Client: A target phenylalanine, at the end of a helix, lies against aromatic rings from my starting design, a 91-residue minibinder. The target is a PqqD family protein, or possibly one domain of it.

Target: MSKVVDITDKLNFEESPKLVIRGELYTVNDSAEAMLKMMAYFDDQPTAKTVVEVYEILFSEEDRNRINALKLNFQDLTTIIKAAMDLVRGADDDEESPS

Starting design: MREVARRAREMIRDLRRVRDDPGYFAFLAYLIRPNALSLIAQARRSGGEVSERLERVLRIILRAIERRAEGDMRGFDEDLEEAMRIVREIL

In silico complex, binder last:
Amino acid sequence: MSKVVDITDKLNFEESPKLVIRGELYTVNDSAEAMLKMMAYFDDQPTAKTVVEVYEILFSEEDRNRINALKLNFQDLTTIIKAAMDLVRGADDDEESPS
Amino acid sequence: MREVARRAREMIRDLRRVRDDPGYFAFLAYLIRPNALSLIAQARRSGGEVSERLERVLRIILRAIERRAEGDMRGFDEDLEEAMRIVREIL
């Protein structure tokens, strides 16, 4: 008889975090696969391609189309990417300090 | 220039927050460098004493990134402390 172990109680099934931009919701990909891909990129010196790849990992094609339609400058786009990365890395590690 | 000061302060906080994560630090520093250069250009166009102080803050941030890349963690820390002092006087 094959051994079967139910590990459901050991897992977190939290919904993906979201960003709000001008009242619209954008879902940030915080999956384990996304984290593994980004970790591989962070082993090397970042390039412009690294930024594009991270952006494509963090947001679905549909959401990227909506973000791109905002016609943001580079600083605004990097602000969005940083905000998404903060959610994926866990704002929990950087819990908001009251002081 | 107030918005430039807020963005500079956020850059300092970001670099401190990821100080001990070399991969993520490198990524954020890569994003910060062109944004800091853009803000320096903006400060130069505005002119005046506050703008000159903000240009100095942004240049110190860029130097801190370079110092860390060369392994000088003390210089990095000291530069960010100095940059924070200046920007807080503006805000």

Consultant: Every structure and binding effect here is a computed estimate, not a measurement. That residue is the target's Phe42, met by Tyr24 and Phe27 on the binder's second helix. The binder's first helix adds salt bridges to target Lys82 and Asp86. Each mutant is made from, and compared with, the parent sequence, meaning the best binder so far.

Client: Does the mutant with Ala26→Arg and Leu31→Ile have improved binding?

Consultant: Yes, predicted binding improves, and it becomes the parent sequence. On the second helix, Arg26 keeps alanine's contact with target Pro46 and reaches far enough to hydrogen-bond to the Phe42 backbone. Ile31 keeps target Thr78 but loses Val51, and binder Arg7 slips off target Gln75. The new bond may help, but the mutations' effects can't be separated.

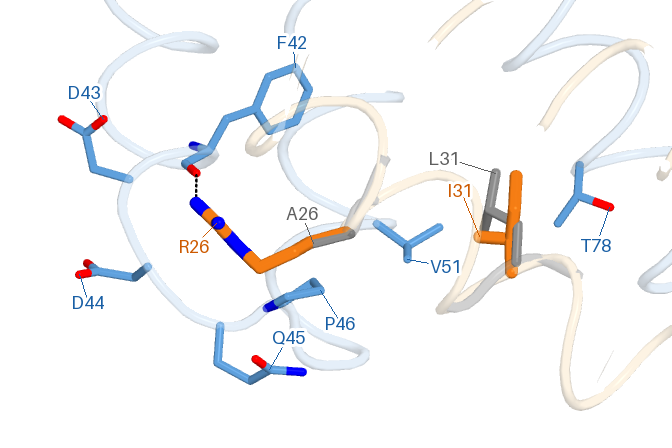
Ala26→Arg and Leu31→Ile near target Phe42, Pro46, Val51 and Thr78, with old side chains gray, new ones orange and target residues blue. Dashes in these pictures mark polar contacts in a single prediction; the text counts only contacts that most of the models share.

Client: Is Phe27→Leu with Leu39→Tyr a stronger binder?

Consultant: No, it's predicted to be far weaker, with no reliable placement on the target. Phe27 normally nestles among target Phe42, Thr50, Val51, Val54 and Ile81, while Leu39 only grazes Gln75. Leucine may underfill that hydrophobic patch, though the tyrosine could also be responsible.

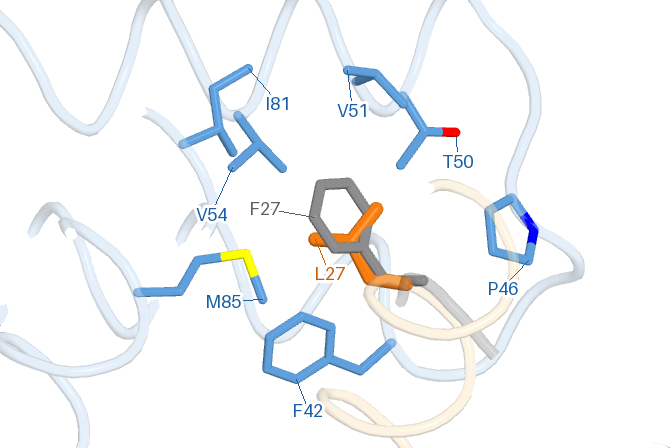
Phe27→Leu among target Phe42, Thr50, Val51, Val54 and Ile81.

Client: Is Ser46→Ala with Leu80→Ile expected to enhance or reduce affinity?

Consultant: Expected to do neither, so the parent sequence stays. These positions, on the second and fourth helices, make no lasting target contact before or after. Binder Arg7 settles back against target Gln75 without evident benefit.

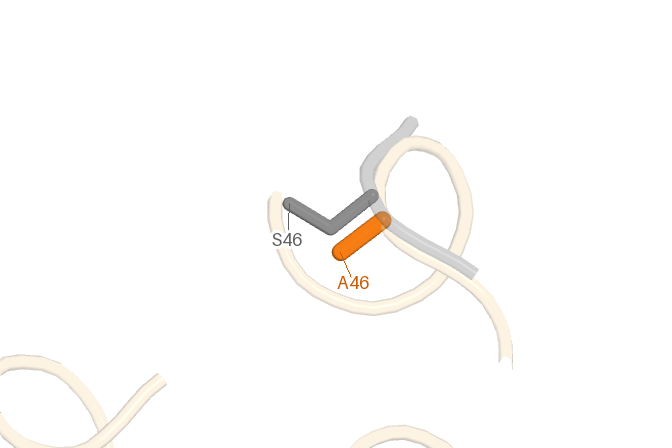
Ser46→Ala, with no target residue near enough to draw.

Client: Do Arg7→Lys and Leu28→Thr improve on the parent sequence?

Consultant: No, predicted binding is on a par, and neither is kept. On the first helix, Lys7 packs and hydrogen-bonds with target Gln75, which arginine only brushed. The smaller Thr28 gives up leucine's contact with target Lys82 and just skims Met85. Binder Arg17, Phe27 and Ile31 gain contacts, but Glu10 loses its salt bridge to Lys82. The gains and losses may cancel.

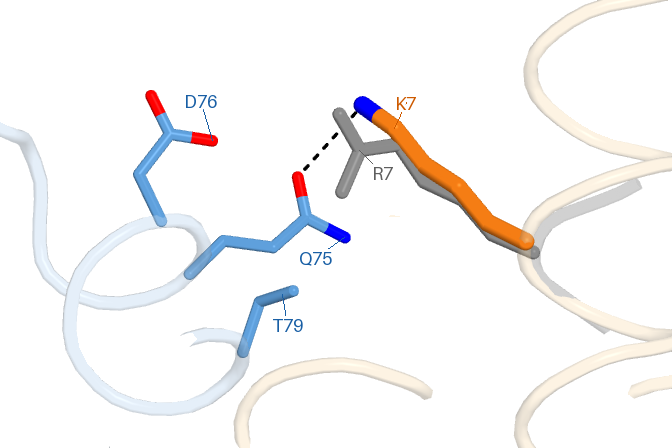
Arg7→Lys beside target Gln75, Asp76 and Thr79.

Client: Is the Arg7→Tyr, Leu39→Asn mutant a stronger binder?

Consultant: Yes, it's modelled as stronger, and both mutations carry forward. Where the old side chains scarcely reached target Gln75, both new ones hydrogen-bond to it, and Tyr7's ring rests against it too. Polar partners plausibly suit that glutamine's amide, although Lys7 bonded there without a net gain. Binder Ile31 also picks up target Lys82, while Glu10 loses its salt bridge to it.

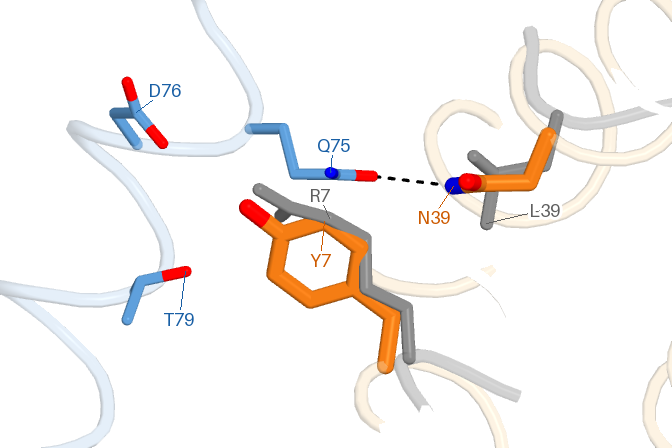
Arg7→Tyr and Leu39→Asn around target Gln75, Asp76 and Thr79.

Client: Should Asn35→His raise or lower affinity?

Consultant: It's expected to lower it sharply. Asn35, on the second helix, lies against target Phe74 and Gln75 and hydrogen-bonds to Thr78. Histidine retains that bond and the Gln75 contact but loses Phe74. Binder Tyr7 also lets go of Gln75, and Ile31 of target Val51, which it touches in the parent sequence. The bulkier ring probably disturbs a snug fit.

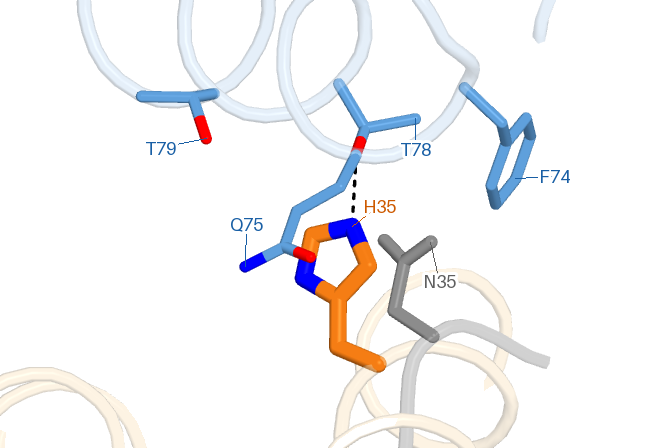
Asn35→His beside target Phe74, Gln75 and Thr78.

Client: Does Arg17→Tyr improve binding?

Consultant: No, predicted binding declines steeply, and the binder finds no dependable position. Arg17 extends from the first helix to form a salt bridge with target Asp86. Tyrosine can't supply that charge, and its rigid ring may fit poorly.

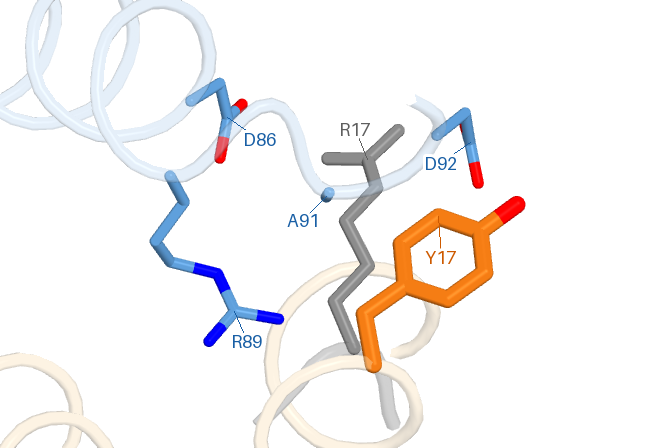
Arg17→Tyr, overlaid on the parent sequence's pose, near target Asp86 and Arg89.

Client: Does Phe27→Leu with Ile31→Pro bind more strongly?

Consultant: No, it's computed to be much weaker, without a trustworthy bound arrangement. It alters both the ring in the hydrophobic patch and the isoleucine touching target Val51, Thr78 and Lys82. Proline also lacks the backbone hydrogen a helix needs, so it may distort this one.

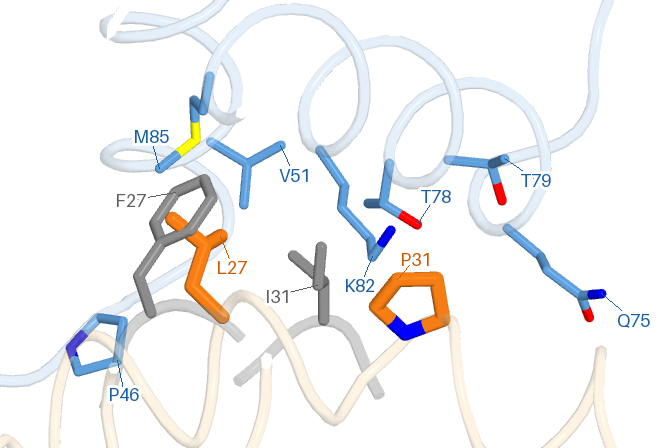
Phe27→Leu and Ile31→Pro facing target Pro46, Val51, Thr78 and Lys82.

Client: Would Asp14→Met with Tyr24→Phe enhance or reduce affinity?

Consultant: A large reduction is expected, and the modelled complex is uncertain. Asp14, on the first helix, pairs with target Lys82, despite the like-charged Asp86 nearby. Tyr24 lies against target Phe42, Met85 and Arg89. Methionine removes the charge and phenylalanine the hydroxyl, and either loss could matter.

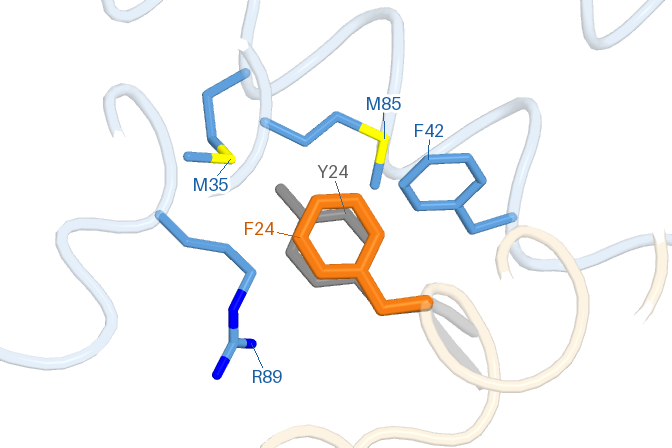
Tyr24→Phe, overlaid on the parent sequence's pose, near target Phe42, Met85 and Arg89.

Client: Is binding improved by Arg26→Met and Asn35→Arg?

Consultant: No, the prediction is far worse and gives no credible docking. Methionine's side chain can't replace Arg26's hydrogen bond to the target's Phe42 backbone. Arginine may be too long for Asn35's place by target Phe74 and Thr78, which would fit the histidine result.

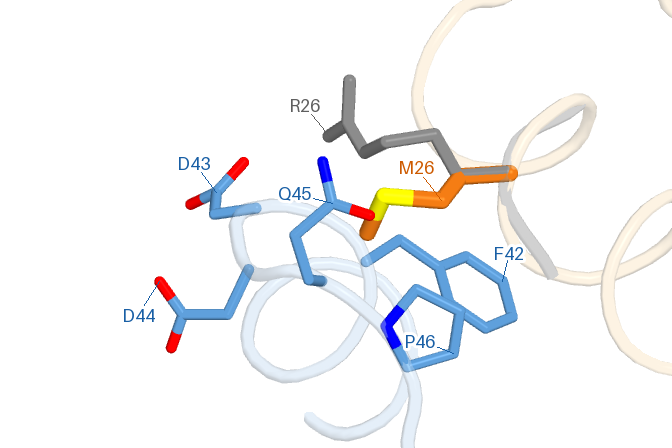
Arg26→Met, overlaid on the parent sequence's pose, near target Phe42 and Pro46.

Client: Is Ile32→Thr with Met84→Arg a stronger binder?

Consultant: Yes, it's predicted to be stronger and becomes the parent sequence. Position 32, on the second helix, has no stable target contact either way. On the fourth helix, Arg84 just reaches target Glu96, where methionine had no steady partner, and Tyr7 loses its hydrogen bond to target Gln75. Charge attraction might help, but the contacts don't really explain the gain.

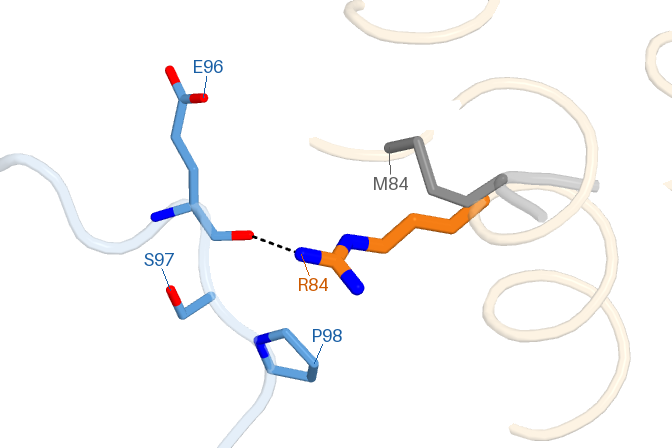
Met84→Arg near target Glu96, Ser97 and Pro98.

Client: Are Arg17→Asn and Pro34→Leu likely to enhance or reduce affinity?

Consultant: They're expected to reduce it. Short, neutral Asn17 loses the salt bridge to target Asp86 and only grazes Arg89 and the acidic stretch beyond. On the second helix, Leu34 touches target Phe74 as proline does, but binder Ile31 loses target Val51, Phe74 and Lys82. Alongside the tyrosine result, this suggests position 17 benefits from its charge, though Leu34 may share the blame.

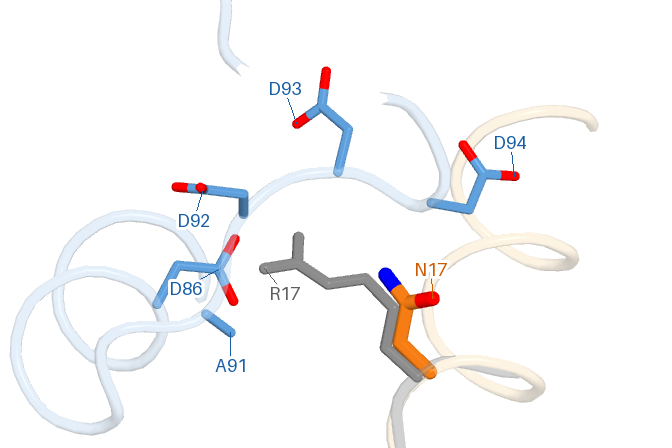
Arg17→Asn near target Asp86, Asp92, Asp93 and Asp94.

Client: Does Phe27→Leu alone improve binding?

Consultant: No, predicted binding falls heavily. Leucine keeps target Phe42 and touches Met85, but loses Thr50, Val51, Val54 and Ile81. Binder Ile31 again comes away from Val51, Phe74 and Lys82. This mutation is damaging by itself, probably because leucine can't span the patch as the broad ring does.

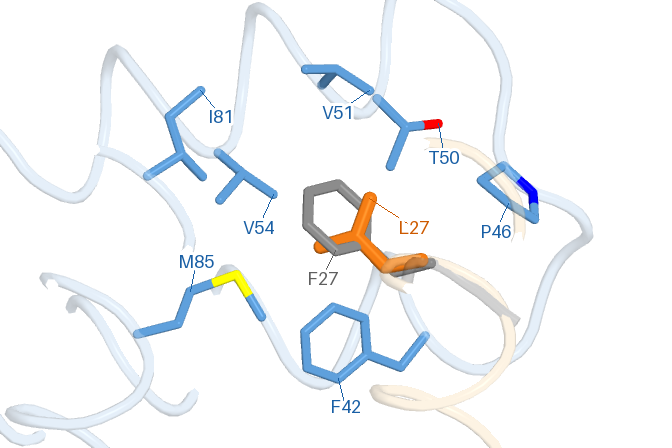
Phe27→Leu with target Phe42, Val51, Val54, Ile81 and Met85.

Client: Is the Tyr24→Glu, Tyr30→Pro mutant stronger?

Consultant: No, it's modelled as far weaker, with no convincing bound structure. Tyr30, on the second helix, covers target Pro46, Thr47, Ala48 and Val51 and hydrogen-bonds to the Ala48 backbone. Proline removes that ring and may bend the helix, while Glu24 puts a charge where a ring met target Phe42 and Met85.

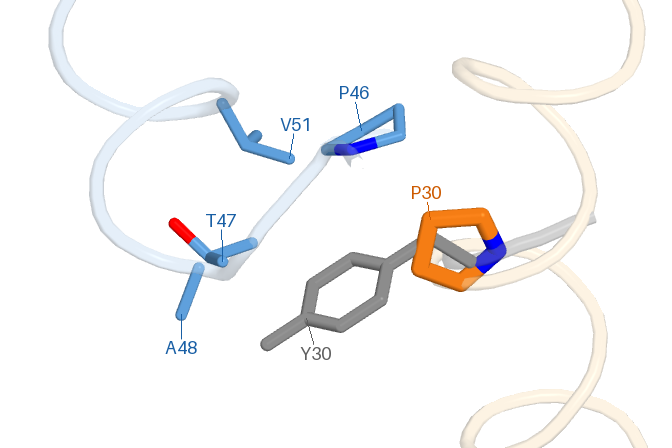
Tyr30→Pro beside target Pro46, Thr47, Ala48 and Val51.

Client: Is Val18→Ala expected to enhance or reduce affinity?

Consultant: Expected to enhance it, so it joins the parent sequence. Either side chain, on the first helix, only skims target Arg89. Elsewhere, binder Tyr7 gains a hydrogen bond to target Asp76, and Asp14 packs against Lys82. The effect looks indirect: small, helix-friendly alanine may let this helix sit better.

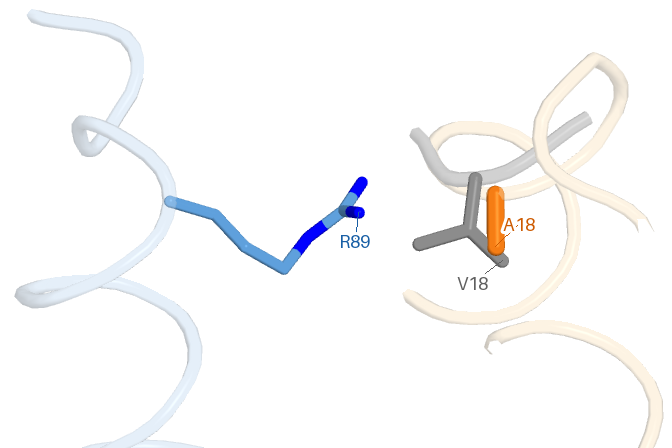
Val18→Ala near target Arg89.

Client: Do Phe27→Leu and Pro34→Gly improve on the parent sequence?

Consultant: No, predicted binding drops greatly. Leu27 retains only target Phe42 and Val54, and Gly34, lacking a side chain, loses proline's contact with Phe74. Binder Ile31 also leaves Phe74 and Lys82. Leucine is already damaging alone, so glycine's share is unclear.

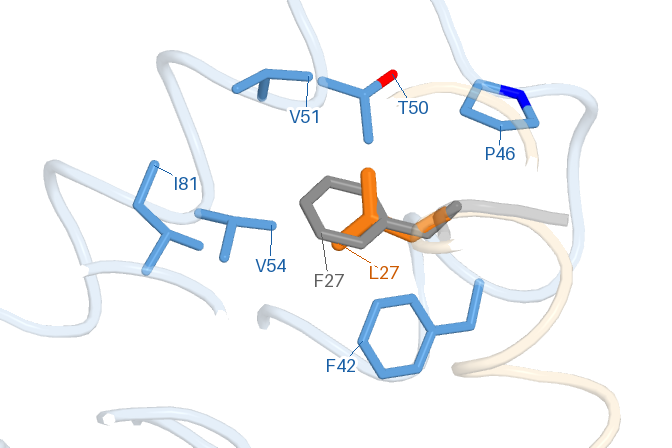
Phe27→Leu among target Phe42, Thr50, Val51, Val54 and Ile81.

Client: Which design is best overall?

Consultant: The one carrying Arg7→Tyr, Val18→Ala, Ala26→Arg, Leu31→Ile, Ile32→Thr, Leu39→Asn and Met84→Arg. It's predicted to bind far better than the starting design, with a confidently modelled interface.

Final design: MREVARYAREMIRDLRRARDDPGYFRFLAYITRPNALSNIAQARRSGGEVSERLERVLRIILRAIERRAEGDMRGFDEDLEEARRIVREIL

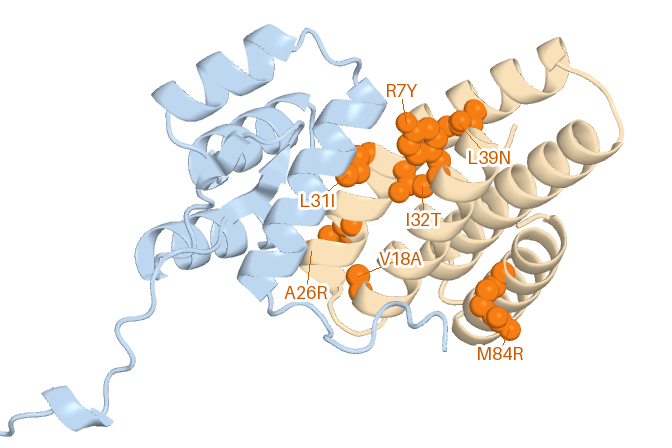
The final complex, with the target pale blue, the binder pale orange and side chains that differ from the start as orange spheres.

Client: What does this target want from a binder?

Consultant: The predictions favor an aromatic core: binder Phe27 filling the patch around target Phe42, Val51, Val54 and Ile81, flanked by Tyr24 and Tyr30. Further along, they favor compact Asn35 bonding to target Thr78, with Ile31 and Pro34 against Phe74.

Around that core, the best design offers hydrogen bonds: Arg26 to the target's Phe42 backbone, Asn39 to Gln75 and Tyr7 to Asp76. It also matches charges, with binder Arg13, Asp14, Arg17 and Asp21 meeting target Glu96, Lys82, Asp86 and Arg89 respectively, and it prefers alanine to valine at binder position 18.

Single mutations give the clearest warnings: avoid leucine at binder position 27, histidine at 35 and tyrosine at 17. Prolines at 30 or 31, and the loss of Asp14 or Tyr24, also look risky, though those appear only alongside other mutations.